User: The target is a DUF6046 domain-containing protein from Bacteroidales.

Target sequence: MDAVDRTNALIFADAIRHIFGINTPIYIPWGKNVPYEAGEFSNIQFVPEETILEELPTSEFGTNVFGAIMLEGGEYNMYDHDGSLVKKRFGDYTLPYSCIASFTRESNITKTEVLGSTGTVKEIYGKGDWQITIRGIAFNRRNGEKTTAHEQISTLSKWANVCDSIGVKSSMFRSKEIYNIVIETFSVQPIIGQWDAIPFQIDAISDEPIELYLP

Starting nanobody, numbered sequentially: QVQLQESGGGLVQPGGSLRLSCAASGLGFGILAMGWFRQAPGKEREFVAMIEVFSGDTDYADSVKGRFTISRDNGKNTVYLQMDSLKPEDTAVYYCAASNILTRFLRSPSYYQSWGQGTQVTVSS

Reply: All structures and effects on binding here are computed estimates, untested by experiment.

User: The first mutant is L32F+L102F. The binder's Leu32, in CDR1, rests against the target's Phe186 and Val188. Its Leu102, in CDR3, contacts target Ser157 and shares a backbone hydrogen bond with Phe186. Which way does affinity shift?

Reply: Downward; predicted affinity drops sharply. The mutant has no reliable docked position. Aromatic rings may be too bulky beside the target's helix and strand, but neither edit can be blamed individually.

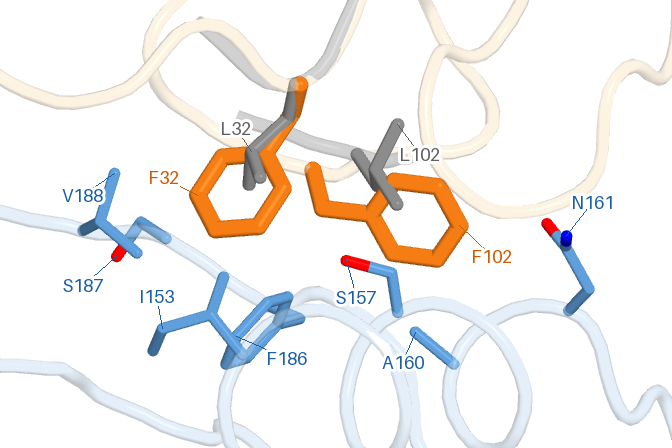
L32F+L102F laid onto the earlier pose near target Ser157, Phe186 and Val188, with old side chains gray, new ones orange and target residues blue. Only one of the repeated predictions is pictured each time, with dashes for its possible hydrogen bonds; the description keeps to bonds found in a majority of the models.

User: The binder's Thr103, in CDR3, grazes the target's strand residues Glu184 and Thr185. Is T103V better, worse or the same as the running best?

Reply: Worse, by prediction, and its placement is uncertain. Valine keeps threonine's shape but lacks the hydroxyl, which may suit these polar neighbors or support the loop.

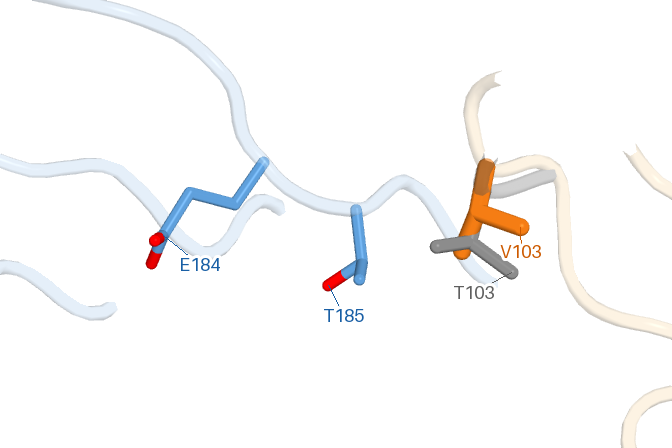
T103V beside target Glu184 and Thr185.

User: What is the net effect of T103I, replacing that same lightly touching threonine?

Reply: A large net loss in predicted binding, with no dependable pose. Isoleucine also removes the hydroxyl and adds bulk, so both substitutions suggest that this spot prefers something small and polar.

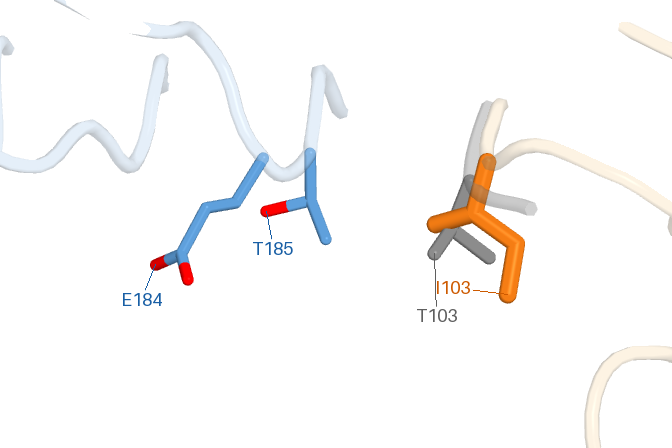
T103I beside target Glu184 and Thr185.

User: Which way does L102P move affinity? The binder's leucine lies against target Ser157 and bonds through its backbone to Phe186.

Reply: Steeply downward, in the prediction, and no convincing complex forms. Proline lacks an amide hydrogen and restricts the backbone, so it probably disrupts pairing with the target strand.

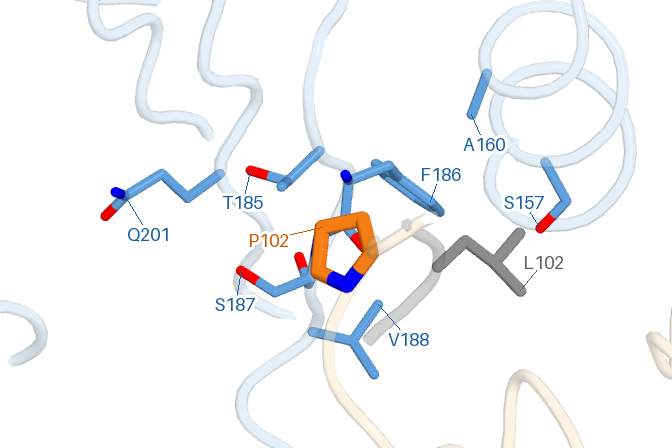
L102P laid onto the earlier pose near target Ser157 and Phe186.

User: How does L32N compare with the running best? It replaces the binder leucine that meets target Phe186 and Val188.

Reply: It is predicted to be much worse, without a settled binding mode. A polar amide is probably a poor partner for those two hydrophobic side chains.

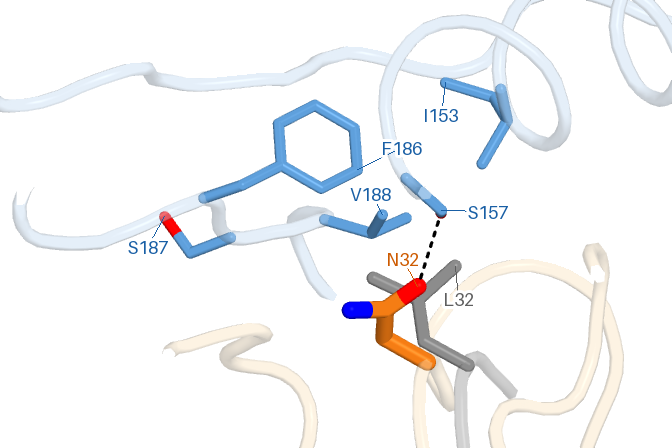
L32N near target Phe186 and Val188.

User: In CDR3, the binder's Asn100 hydrogen-bonds to the backbone of target Val188 through both its backbone and side chain, while Leu102 pairs with Phe186. What is the net effect of N100V+L102P?

Reply: A heavy loss in predicted binding, with no trustworthy pose. Valine cannot make asparagine's side-chain bond, but L102P is already very damaging alone, so the cost of N100V is unknown.

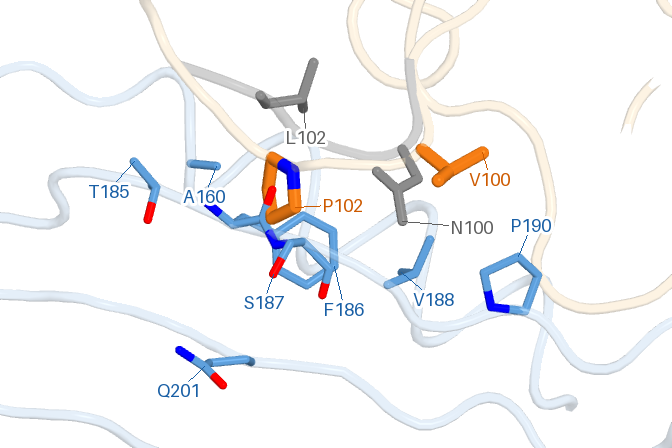
N100V+L102P laid onto the earlier pose near target Phe186 and Val188.

User: The binder's Ile101, also in CDR3, only brushes target Phe186 and Ser187. Where does I101L take affinity?

Reply: Far downward, by the estimate, and the docking becomes unreliable. Such light contacts do not explain this. Isoleucine branches next to the backbone and favors extended conformations, which may help align its hydrogen-bonding neighbors.

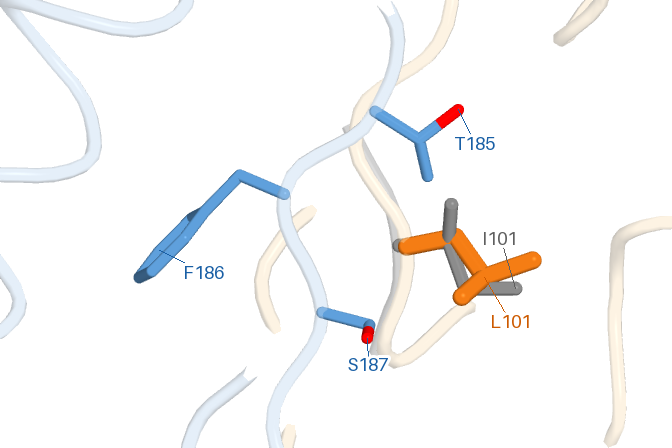
I101L beside target Thr185, Phe186 and Ser187.

User: The binder's Ala33, in CDR1, makes no lasting contact with the target, and its Ser55, in CDR2, hydrogen-bonds to target Asn161. Is A33I+S55T better, worse or the same?

Reply: Better, as modeled, and it becomes the running best. Ile33 also stays off the target, while Thr55 trades the hydrogen bond for contact with Ser154 on the target helix. Binder Leu32 gains target Ser187, and binder Phe54 gains Ile198 but loses its packing against Ser157. Threonine's methyl may improve the fit, though this mutant cannot separate the edits.

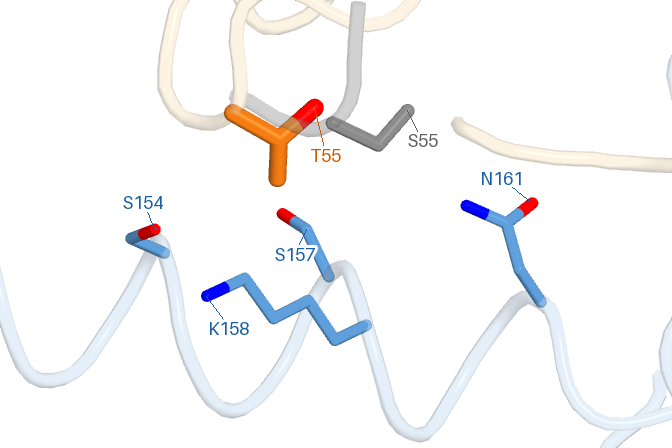
S55T near target Ser154, Lys158 and Asn161.

User: The binder's Phe54, in CDR2, now nestles among target His150, Ile153, Ser154 and Ile198, with a backbone hydrogen bond to Ser154. What is the net effect of F54E?

Reply: A large predicted loss, leaving no credible pose. Glutamate removes the ring and would put a charge against two isoleucines, probably at a high cost in lost hydration.

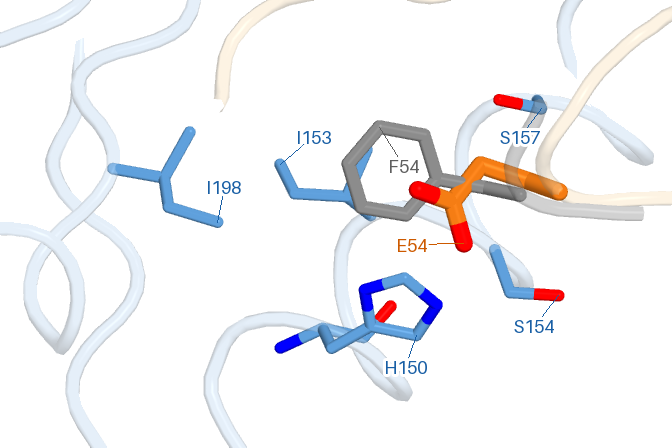
F54E among target His150, Ile153, Ser154 and Ile198.

User: The binder's Leu106, in CDR3, has no consistent target partner. In which direction does L106K shift affinity?

Reply: Upward; predicted affinity rises, and the edit joins A33I+S55T in the running best. Lys106 hydrogen-bonds to target Asn161, probably because its long side chain brings a donor within reach. Binder Thr103 also settles against target Thr185, and binder Arg104 against Tyr79 and Cys163. Binder Leu27 and Leu102 lose packing with target Pro190 and Phe186, respectively.

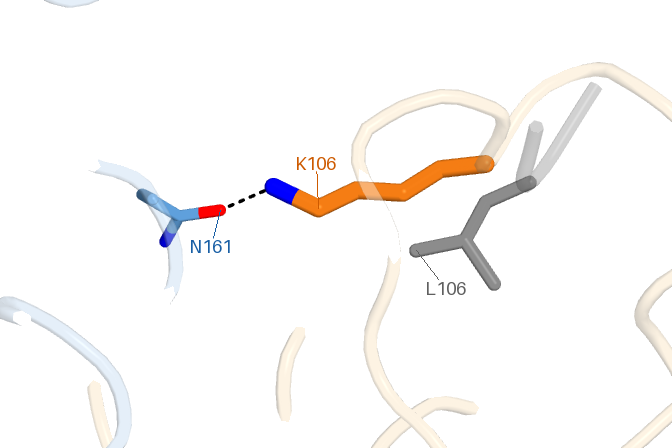
L106K beside target Asn161.

User: The binder's Gly28, in CDR1, skims target Pro190. How does G28A compare with the running best?

Reply: Worse, in the prediction. Ala28 makes no persistent contact. Binder Leu102 regains packing with target Phe186, but binder Phe54, Thr55 and Arg104 lose target Ile198, Ser154 and Tyr79, respectively. These scattered changes suggest that glycine's flexibility helps seat the whole binder.

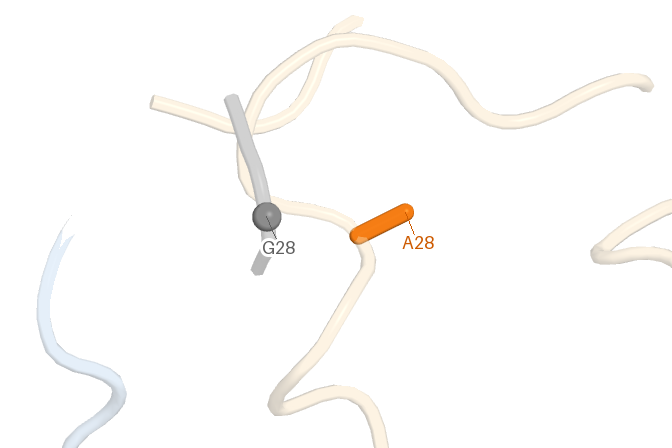
G28A with the old binder laid onto the new pose and no target residue close enough to draw.

User: Nearby, the binder's Gly30 lightly touches target Val188 and Pro190. What does G30K do to binding overall?

Reply: It brings a large predicted loss, and no clear pose emerges. There may be no room for a long, charged side chain beside these nonpolar residues, or the loop may need glycine's backbone freedom.

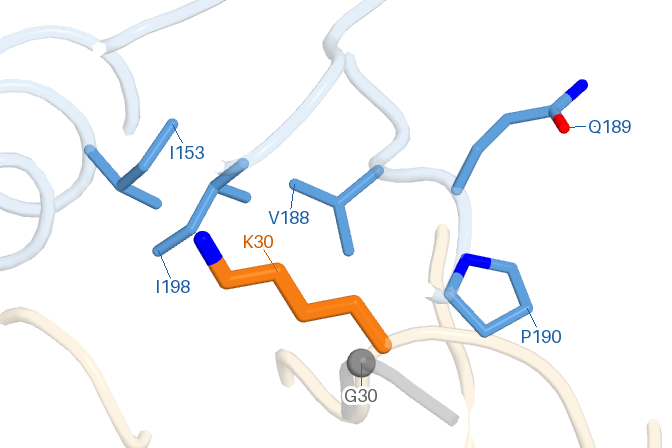
G30K laid onto the earlier pose near target Val188, Gln189 and Pro190.

User: Which way does F54R shift affinity? It replaces the binder ring lying among target His150, Ile153, Ser154 and Ile198.

Reply: Strongly downward, as computed, with no reliable placement. Both charges fare badly here, which suggests that this patch needs an uncharged, hydrophobic partner.

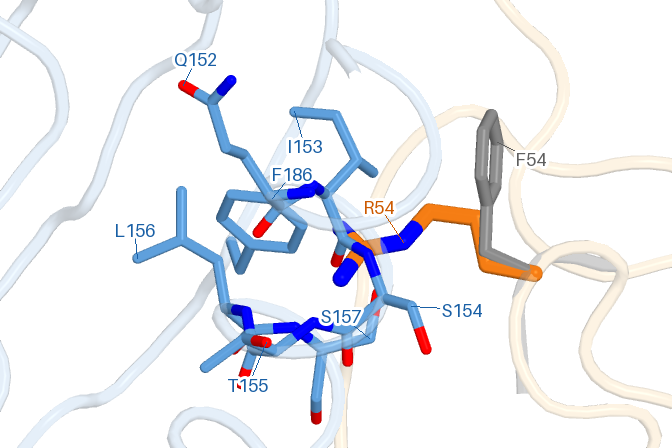
F54R laid onto the earlier pose near target Ile153, Ser154 and Ser157.

User: The binder's Thr55 currently contacts target Ser154 and Lys158. Is the reversion T55S better, worse or the same?

Reply: Worse, by prediction, so threonine stays. Ser55 keeps Lys158 but not Ser154, while binder Phe29 picks up target Trp195. This isolates a benefit from threonine, probably its methyl filling space against the helix. The contribution of binder Ile33 remains unknown.

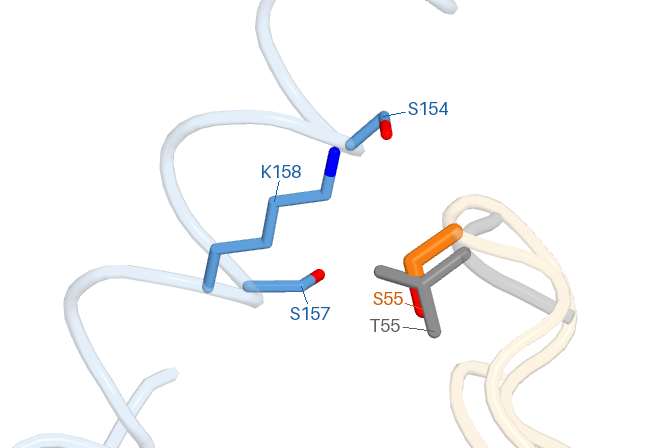
T55S near target Ser154, Ser157 and Lys158.

User: The binder's Ser108, in CDR3, has no stable contact with the target. What is the net effect of S108P?

Reply: A net gain in predicted binding, making this the running best. Pro108 does not engage the target either, but binder Arg104 gains contact with target Asn161, and binder Phe105 with Tyr79. Proline may stiffen the loop in a shape that presents those residues well.

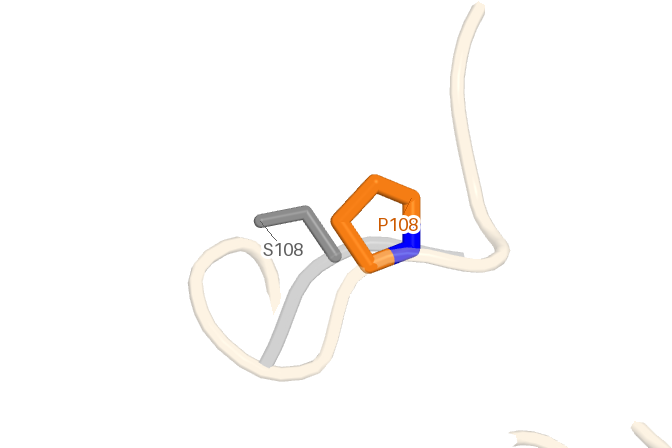
S108P, with no target residue close enough to draw.

User: Which design is best overall?

Reply: The one carrying A33I+S55T+L106K+S108P. It is predicted to bind far better than the starting design, and its interface is modeled with confidence.

Final sequence: QVQLQESGGGLVQPGGSLRLSCAASGLGFGILIMGWFRQAPGKEREFVAMIEVFTGDTDYADSVKGRFTISRDNGKNTVYLQMDSLKPEDTAVYYCAASNILTRFKRPPSYYQSWGQGTQVTVSS

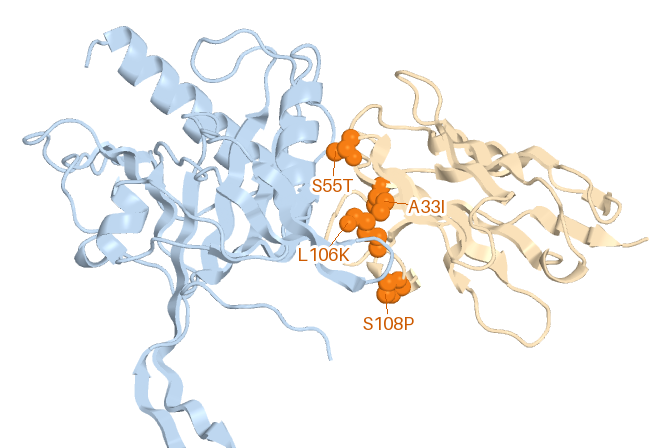
The final complex, with the target pale blue, the binder pale orange and side chains that differ from the start as orange spheres.

User: What does this target want from a binder?

Reply: The predictions favor a CDR3 that pairs with the target strand, with binder Asn100 bonding to Val188 and Leu102 to Phe186. They favor isoleucine at binder position 101, a small polar threonine at 103, and leucine at 32 to cover target Phe186 and Val188.

Along the target helix, they favor a hydrophobic ring at binder position 54, threonine at 55, and hydrogen-bonding partners for Asn161, supplied by binder Glu52 and Lys106. Binder Arg104 and Phe105 extend the interface to target Cys163 and Tyr79, perhaps helped by proline at 108.

On the binder, the predictions argue against charge at 54, asparagine at 32, enlarging both 32 and 102 to phenylalanine, leucine at 101, proline at 102, hydrophobic replacements at 103, and adding side chains at Gly28 or Gly30.